Exploring a nanobody's interface with a thioesterase

We start with a nanobody that lies across several strands and adjoining loops of its target, a thioesterase from Burkholderiales.

The target sequence: MNKVAARQAFEQALNNHRPDFEAFFLARLLNLRFEYPDQHCVITFELEDFMFNPQGSLHGGIIATVMDISMGHLLNRLQGPGTTLEMKTQYVKAVRTGAIRCCGELIKLGQGISFLRSTMTDAEAEVVAFATATWKRLK

The starting nanobody: QVQLVESGGGLVQAGGSLRLSCAASGSISDFAVMGWYRQAPGKQRELVAAIIGSVYIVYADSVKGRFTLSRDNAKNTVYLQMNSLKPEDTAVYYCNVKSFGSYWGQGTQVTVSS

Predicted starting complex, target first:
């Protein structure tokens, strides 16, 4: 593991995080960048080796985390904060380097319960994973 | 199983335009990423453009502003409008659909003469 990069990522996250959407510690640690084109939430980030499973590819838990964030941030933008009730993730391809893109979008926006999906791709638009989820509105 | 039929390739002079189309048939996932790749002689295959999700489109830097990807969901067809073509765009262009698996067309040759 590149310890200098890991320490730098941790320190910048400690110094720059706020308890808010896009700014919370985990988003800063992973250095997630957010865009909201056409009712999507598009997250981009660069792989760092502190994100890897023991086999040296992007950890399935990190993949799921970023997909969950993409859906939750989209929902928050549309109707305010929600919480994940369930999420199913299908892992398609291991990824070890480069830029990752994660695109969250609505299946159906409800008053209290909404259905969303997320697609994660690499820099070549190869599918890394996809997910569906059910979200509950908090307020 | 997905089948892909590409069309629209050919010979064109630099500065010209071509429109590629790819008709997809079979069972296509709602999650499918659809797009175009190209391979020039002696080079690795590279992404040209892909549509991710409903409407989010990514383009290779070399084609931004010149190429436009679009999709007709009713026909399961993607189109690549190629304008301001350069000799560097000469390649075999492949339609691609990805979900759990990856499906490729047979390729269509695009040749841009100077």
């Amino acid at each position: 593991m590149n310890k200098v990069a890991a320490r730098q990522a941790f320190e910048q996250a400690l110094n720059n995080h706020r308890p808010d959407f896009e700014a919370f510690f985990l988003a800063r640690l992973l250095n997630l960048r957010f865009e909201y084109p056409d009712q999507h939430c598009v997250i981009t980030f660069e792989l760092e080796d502190f994100m890897f499973n023991p086999q040296g590819s992007l950890h399935g838990g990190i993949i799921a985390t970023v997909m969950d964030i993409s859906m939750g941030h989209l929902l928050n933008r549309l109707q305010g904060p929600g919480t994940t009730l369930e999420m199913k993730t299908q892992y398609v391809k291991a990824v070890r380097t480069g830029a990752i893109r994660c695109c969250g979008e609505l299946i159906k926006l409800g008053q209290g319960i909404s259905f969303l999906r997320s697609t994660m791709t690499d820099a070549e638009a190869e599918v890394v994973a996809f997910a569906t989820a059910t979200w509950k509105r908090l307020k | 199983q997905v089948q892909l039929v590409e069309s629209g390739g050919g010979l064109v002079q630099a500065g010209g335009s071509l429109r590629l189309s790819c008709a997809a048939s079979g069972s296509i996932s709602d999650f499918a990423v659809m797009g175009w790749y190209r391979q020039a002689p002696g080079k690795q295959r590279e992404l040209v453009a892909a549509i991710i999700g409903s409407v989010y489109i990514v383009y290779a830097d070399s084609v931004k502003g010149r190429f436009t990807l679009s999709r007709d969901n009713a026909k399961n067809t993607v189109y690549l409008q190629m304008n301001s073509l350069k000799p560097e765009d000469t390649a075999v262009y492949y339609c691609n659909v990805k979900s759990f698996g990856s499906y490729w067309g047979q390729g269509t040759q695009v040749t841009v003469s100077s």

Every structure and every change in binding here is computed by prediction, not measured. Numbering runs sequentially along each chain, without an antibody scheme, and residues belong to the nanobody unless marked as the target's.

All three binding loops take part. In CDR1, Asp30 makes a backbone hydrogen bond to target Arg117, Phe31 rests against target Arg117, Phe130 and Thr132, and Val33 meets target Val127. In CDR2, Ile52 covers target Thr119 and Thr121, Ser54 hydrogen-bonds to target Glu105, and Val55, Tyr56 and Val58 add packing. In CDR3, Lys98 pairs with target Glu126, and Phe100 lies against target Gln90, Val92 and Phe130. Framework residues Tyr37 and Leu47 hold the target loop around Glu124. This design is our first baseline, and each trial is compared with the best design so far.

Q: Does Ala50Val strengthen the nanobody's predicted hold on the target?

A: No, predicted binding gets weaker. Ala50 in CDR2 only grazes target Ala125, and valine does no more. Meanwhile Leu47 loses its packing against target Glu124 and Ala125, and Lys98 loses its salt bridge to target Glu126. The branched side chain may nudge this target loop away from the nanobody, so we keep alanine.

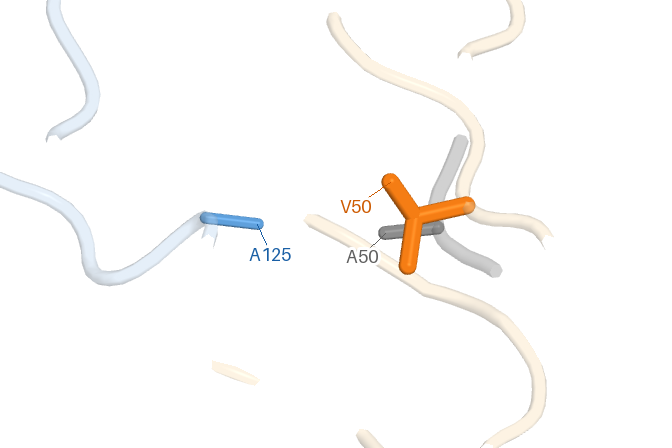
Ala50Val beside target Ala125, with the old side chain gray, the new one orange and the target blue. Here and below, any dashes link polar atoms that lie close in one sampled model; the text goes by what most predictions agree on, which may be fewer bonds.

Q: Is the Ile52Leu variant predicted to bind the target more strongly?

A: No, it is predicted to bind far more weakly. Isoleucine rests on target strand residues Thr119 and Thr121, whereas the leucine variant cannot be placed reliably. The two side chains are equal in size and similarly nonpolar, which suggests that the position of the branch matters. The baseline stands.

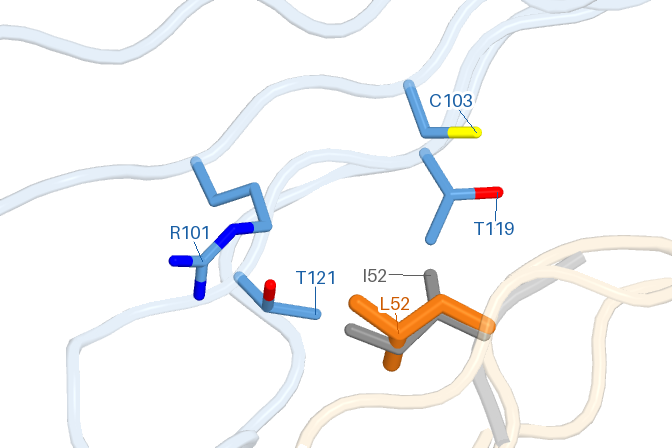
Ile52Leu with target Arg101, Cys103, Thr119 and Thr121.

Q: In which direction does Val55Ser shift affinity for the target?

A: Upward; predicted affinity rises. Valine presses against target Asp38, while serine sits lightly beside target His40 and Glu105, and neighbouring Tyr56 gains packing against target His40. A small hydroxyl group plausibly suits these polar surroundings better than a greasy branch does. Ser55 joins the baseline.

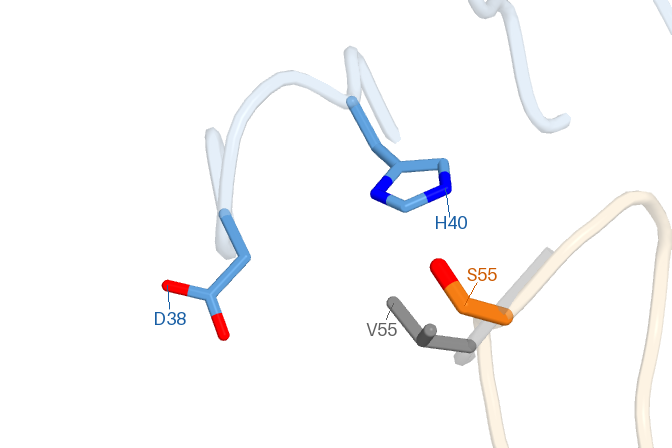
Val55Ser near target Asp38 and His40.

Q: Does Tyr56Gln+Val58Glu tighten the nanobody's grip?

A: No, modelled binding gets much weaker. In the baseline, Tyr56 spreads over target Pro37, His40, Val42, Arg101 and Cys103, and Val58 leans on target Arg101. Glutamate could in principle pair with that arginine, but the variant finds no dependable binding position. We cannot divide the blame between the replacements, and neither is kept.

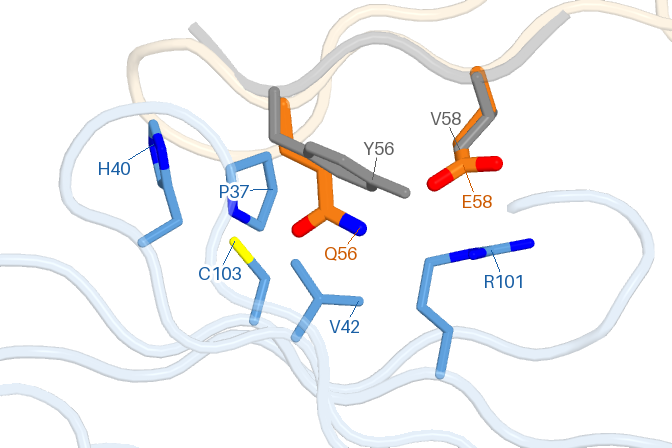
Tyr56Gln+Val58Glu laid onto the baseline pose, with target Pro37, His40, Val42, Arg101 and Cys103.

Q: Should we expect the Tyr56Lys variant to bind more strongly?

A: No, it is expected to bind far more weakly, and its placement is uncertain. Lysine has length but lacks the flat ring that covers the target patch around Pro37 and Val42. It may also bring an unwelcome positive charge near target Arg101. Tyrosine stays.

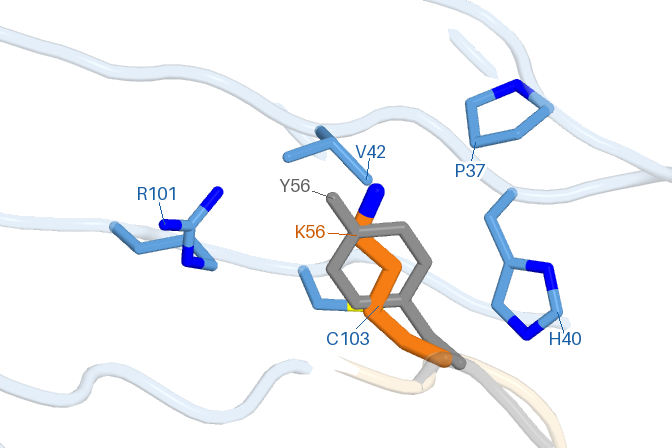
Tyr56Lys laid onto the baseline pose, with target Pro37, His40, Val42, Arg101 and Cys103.

Q: Which way does Tyr56Asn move affinity?

A: Downward; computed affinity drops sharply, again without a trustworthy pose. Asparagine is neutral, so charge alone cannot explain the losses at this position. More likely, the target patch needs the broad packing surface of the ring, and we retain it.

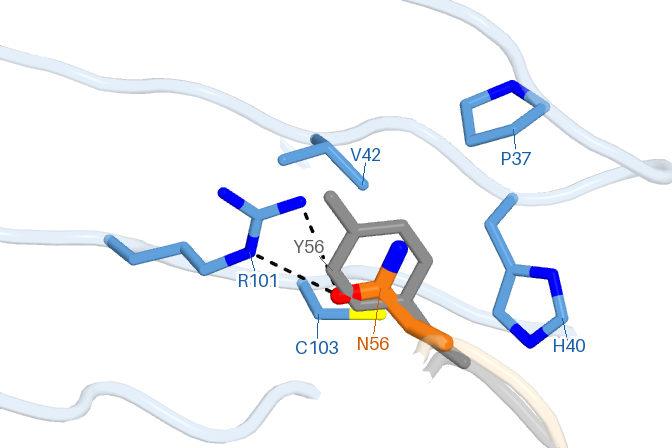
Tyr56Asn among target Pro37, His40, Val42, Arg101 and Cys103.

Q: With Ser55 in place, does Ile52Leu strengthen the hold on the target?

A: No, predicted binding gets weaker. This time the contacts can be read: leucine rests against target Arg101 instead of target Thr119 and Thr121. That supports the idea that isoleucine's shape fits the threonine pair, and Ile52 remains.

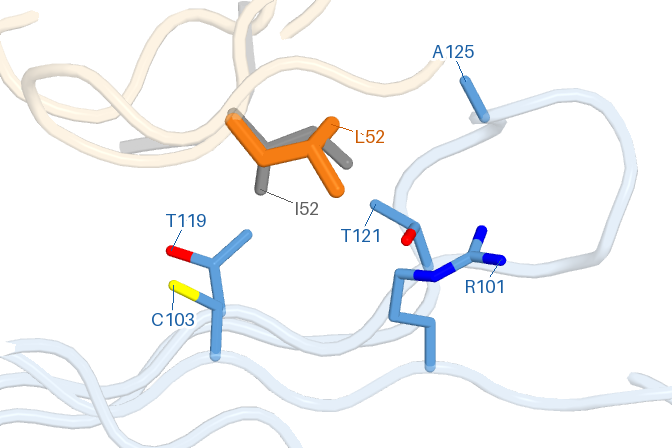
Ile52Leu with target Arg101, Cys103, Thr119, Thr121 and Ala125.

Q: Is the Val33His variant predicted to bind more strongly?

A: No, much more weakly in the prediction. Val33 in CDR1 makes a compact, nonpolar contact with target Val127, and with histidine no convincing complex emerges. A larger, polar ring probably fits this spot poorly. We keep valine.

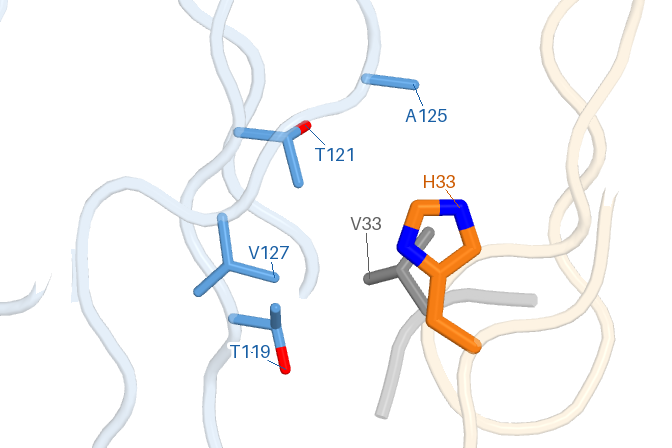
Val33His with target Thr119, Thr121, Ala125 and Val127.

Q: In which direction does Ala50Phe+Ile52Asp shift affinity?

A: Downward; predicted affinity falls steeply, and the variant has no reliable pose. Phenylalanine may crowd the space beside target Ala125, while aspartate puts a charge where isoleucine covers target Thr119 and Thr121. Either could be responsible, and the baseline is unchanged.

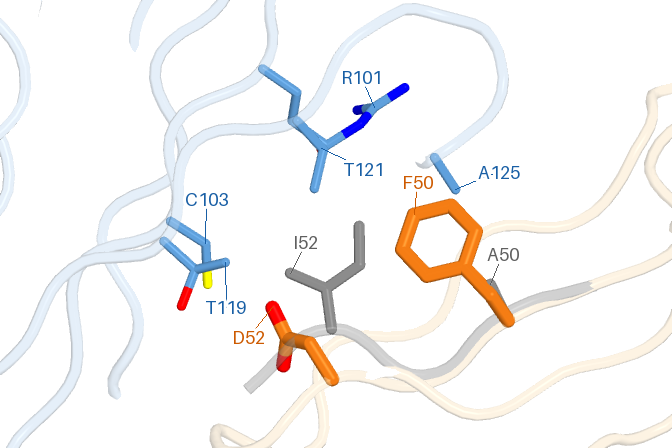
Ala50Phe+Ile52Asp laid onto the baseline pose, with target residues including Thr119, Thr121 and Ala125.

Q: Does Lys98Gln+Phe100Leu strengthen how the nanobody holds on?

A: Yes, it strengthens predicted binding. In CDR3, Lys98's salt bridge to target Glu126 gives way to hydrogen bonds from glutamine to the target backbone at Ala125 and Val127, with packing against target Glu126 and Val127. An amide can both donate and accept hydrogen bonds, which suits an exposed loop backbone. Leu100 keeps phenylalanine's contacts with target Gln90 and Phe130 but loses target Val92. This trial cannot credit either replacement alone, and both enter the baseline.

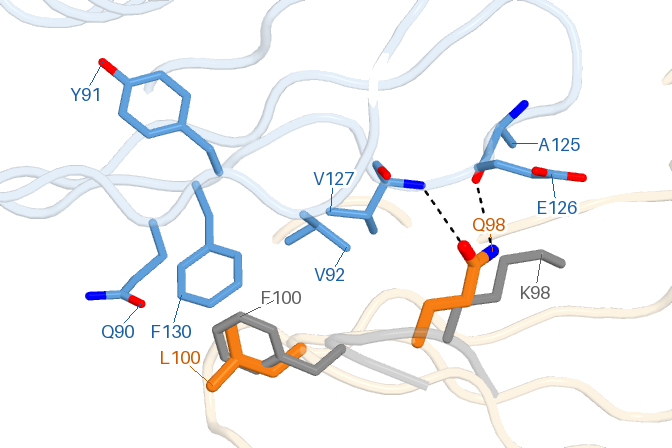
Lys98Gln+Phe100Leu with target Gln90, Val92, Ala125, Glu126, Val127 and Phe130.

Q: Is the Ile52Lys variant expected to bind more strongly?

A: No, it is expected to bind far more weakly, with no settled position on the target. A long, charged side chain seems a poor substitute for compact packing against target Thr119 and Thr121. Isoleucine stays.

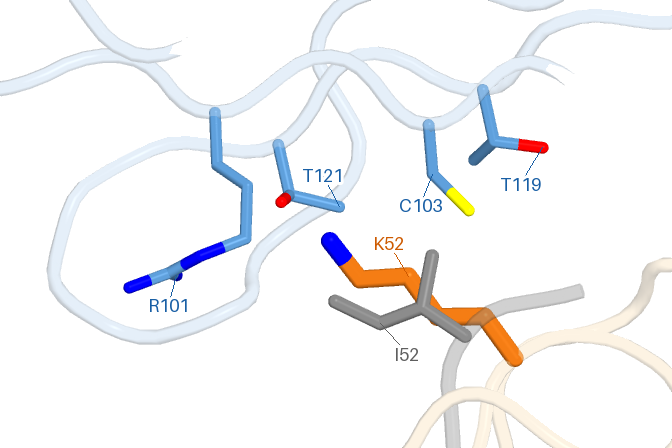
Ile52Lys laid onto the baseline pose, with target Arg101, Cys103, Thr119 and Thr121.

Q: Which way does Phe31Leu shift affinity?

A: Neither way; predicted affinity is about unchanged. Phenylalanine lies against target Arg117, Phe130 and Thr132, whereas leucine merely brushes that arginine. Gln98 also loses its packing against target Glu126. The contacts do not explain why these losses cost so little. With no gain, we keep Phe31.

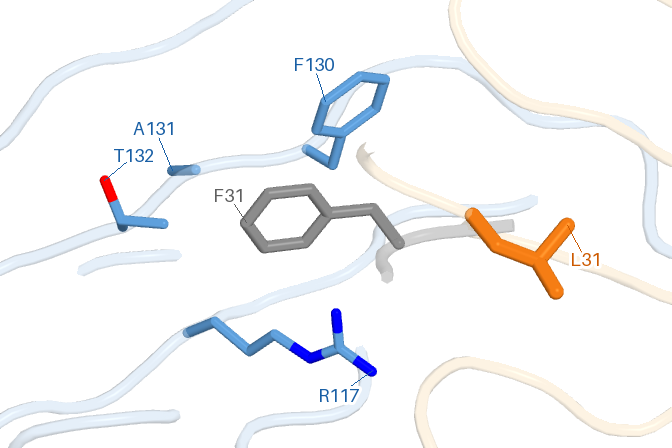
Phe31Leu with target Arg117, Phe130, Ala131 and Thr132.

Q: Does Gln98Met give a firmer hold on the target?

A: No, modelled binding gets far weaker. Methionine still lies against target Glu126 and Val127, but the hydrogen bonds to the target backbone at Ala125 and Val127 disappear. Because the packing survives, we can reasonably infer that those bonds supply much of glutamine's value. Gln98 remains.

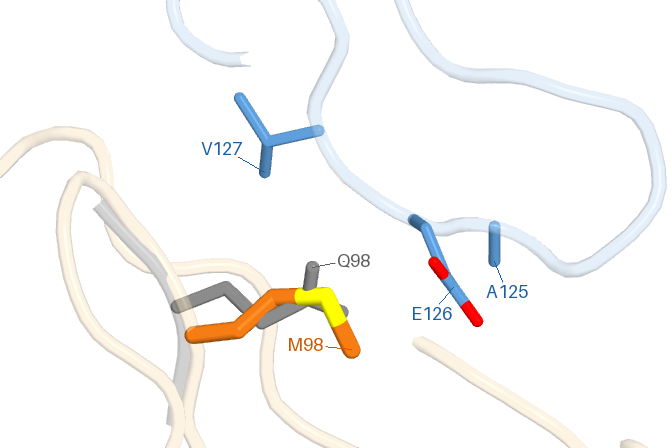
Gln98Met beside target Ala125, Glu126 and Val127.

Q: Is the Ala32Val variant predicted to bind more strongly?

A: Yes, it is predicted to bind more strongly. Ala32 in CDR1 has no consistent contact with the target, while valine reaches target Thr119, Val127 and Phe130. Its extra methyl groups appear to fill a largely nonpolar gap. Recall that the same replacement at position 50 costs neighbouring contacts, so added bulk probably helps only where there is room. Val32 joins the baseline.

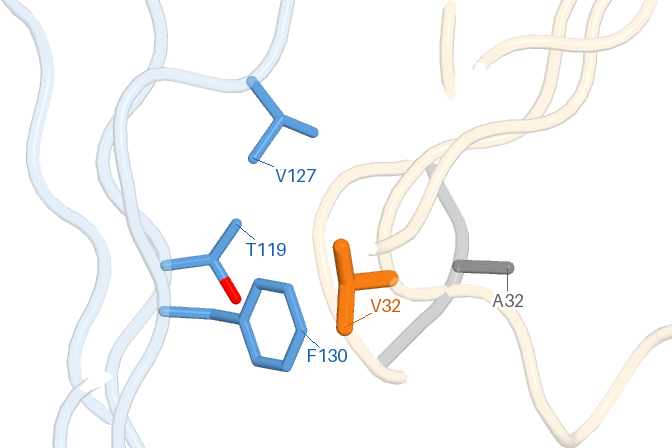
Ala32Val with target Thr119, Val127 and Phe130.

Q: In which direction does Leu100Val move affinity?

A: Neither; computed affinity stays about level. Leucine touches target Gln90 and Phe130, and the shorter valine keeps only the latter. All the side chains seen at this position reach target Phe130, so that nonpolar contact may be enough. The baseline retains leucine.

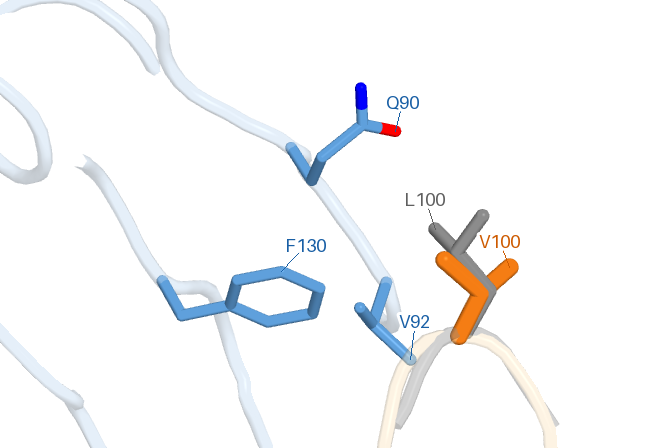
Leu100Val with target Gln90, Val92 and Phe130.

Q: Does Val58Ile strengthen the nanobody's grip?

A: No, predicted binding stays roughly where it was. Both side chains lean on target Arg101 from CDR2. The extra carbon is apparently tolerated but finds no new partner, so we stay with valine.

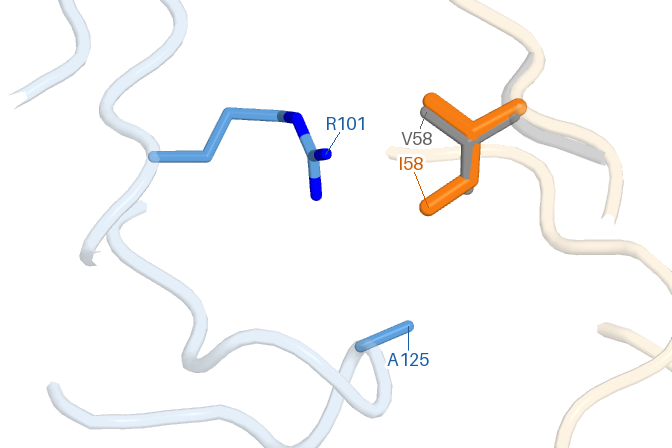
Val58Ile with target Arg101 and Ala125.

Q: Should the Ala50Glu+Ile52Asp variant bind more strongly?

A: No, it is predicted to bind much more weakly, and no credible pose results. Two acids replace nonpolar side chains facing target Ala125, Thr119 and Thr121. Burying charges is costly, and target Glu105 and Glu124 may repel them, though we cannot separate the two replacements. Neither is carried forward.

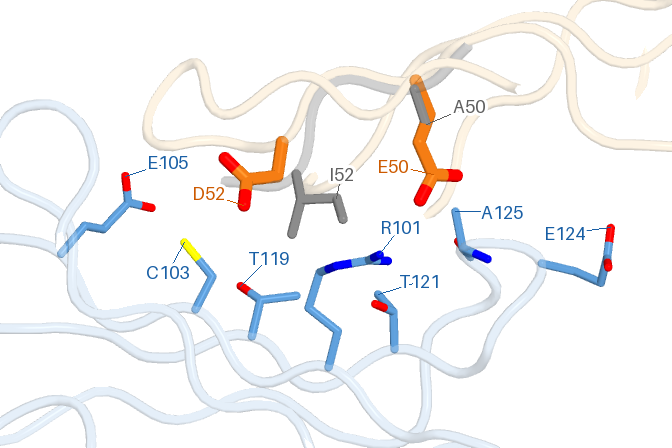
Ala50Glu+Ile52Asp laid onto the baseline pose, with target Glu105, Thr119, Thr121, Glu124 and Ala125.

Q: Which way does Ser54His+Tyr56Thr shift affinity?

A: Downward; predicted affinity drops. His54 preserves serine's hydrogen bonding to target Glu105 and adds a hydrogen bond and packing with target Arg117, while Ile52 gains contact with target Cys103. Thr56, however, keeps only target Cys103, giving up target Pro37, His40 and Val42. Losing the ring probably outweighs the gains, in line with the other Tyr56 trials, but histidine is untested alone. The baseline stands.

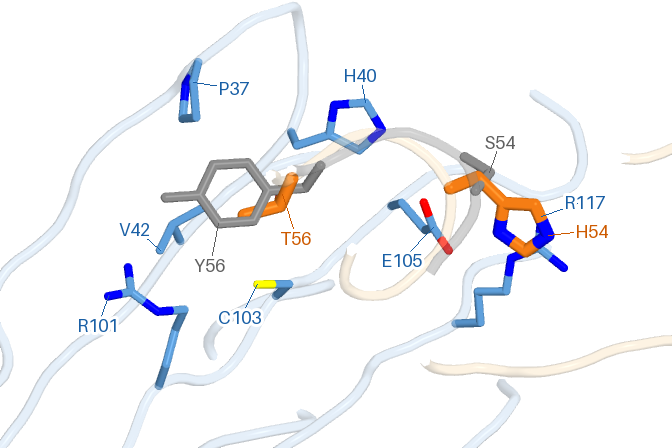
Ser54His+Tyr56Thr with target Pro37, His40, Val42, Cys103, Glu105 and Arg117.

The best design overall carries Ala32Val+Val55Ser+Lys98Gln+Phe100Leu. It is predicted to bind far more strongly than the starting nanobody, and its interface is modelled with confidence.

Its sequence: QVQLVESGGGLVQAGGSLRLSCAASGSISDFVVMGWYRQAPGKQRELVAAIIGSSYIVYADSVKGRFTLSRDNAKNTVYLQMNSLKPEDTAVYYCNVQSLGSYWGQGTQVTVSS

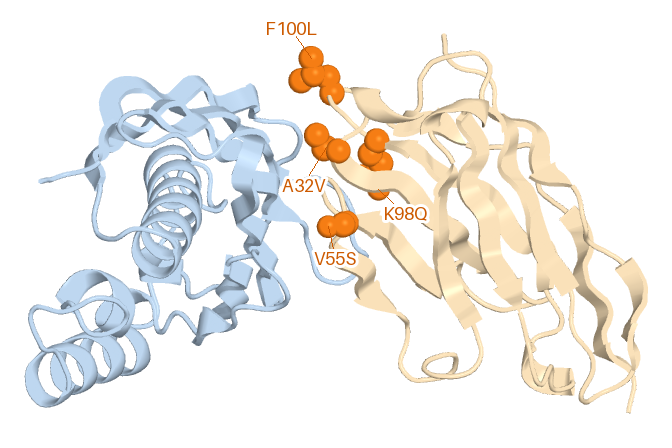
The final complex, with the target pale blue, the nanobody pale orange and the side chains that differ from the start as orange spheres.

What, then, does this target want from a binder? The predictions favor compact, branched, nonpolar side chains over target Thr119, Thr121, Val127 and Phe130, supplied by Val32, Val33 and Ile52. They favor the broad ring of Tyr56 across target Pro37, His40, Val42 and Cys103, with small polar neighbours: in the final model, Ser54 hydrogen-bonds to target Glu105 and Ser55 to target His40. Along the target loop from Glu124 to Val127, they favor an amide at position 98 that bonds to the backbone, supported by Tyr37 and Leu47, with a small alanine at position 50.

Positions 31, 58 and 100 tolerate the modest nonpolar replacements tried. The predictions count against adding bulk at position 50, reshaping or charging Ile52, placing histidine at position 33, removing the ring of Tyr56, and trading Gln98's hydrogen bonds for packing alone.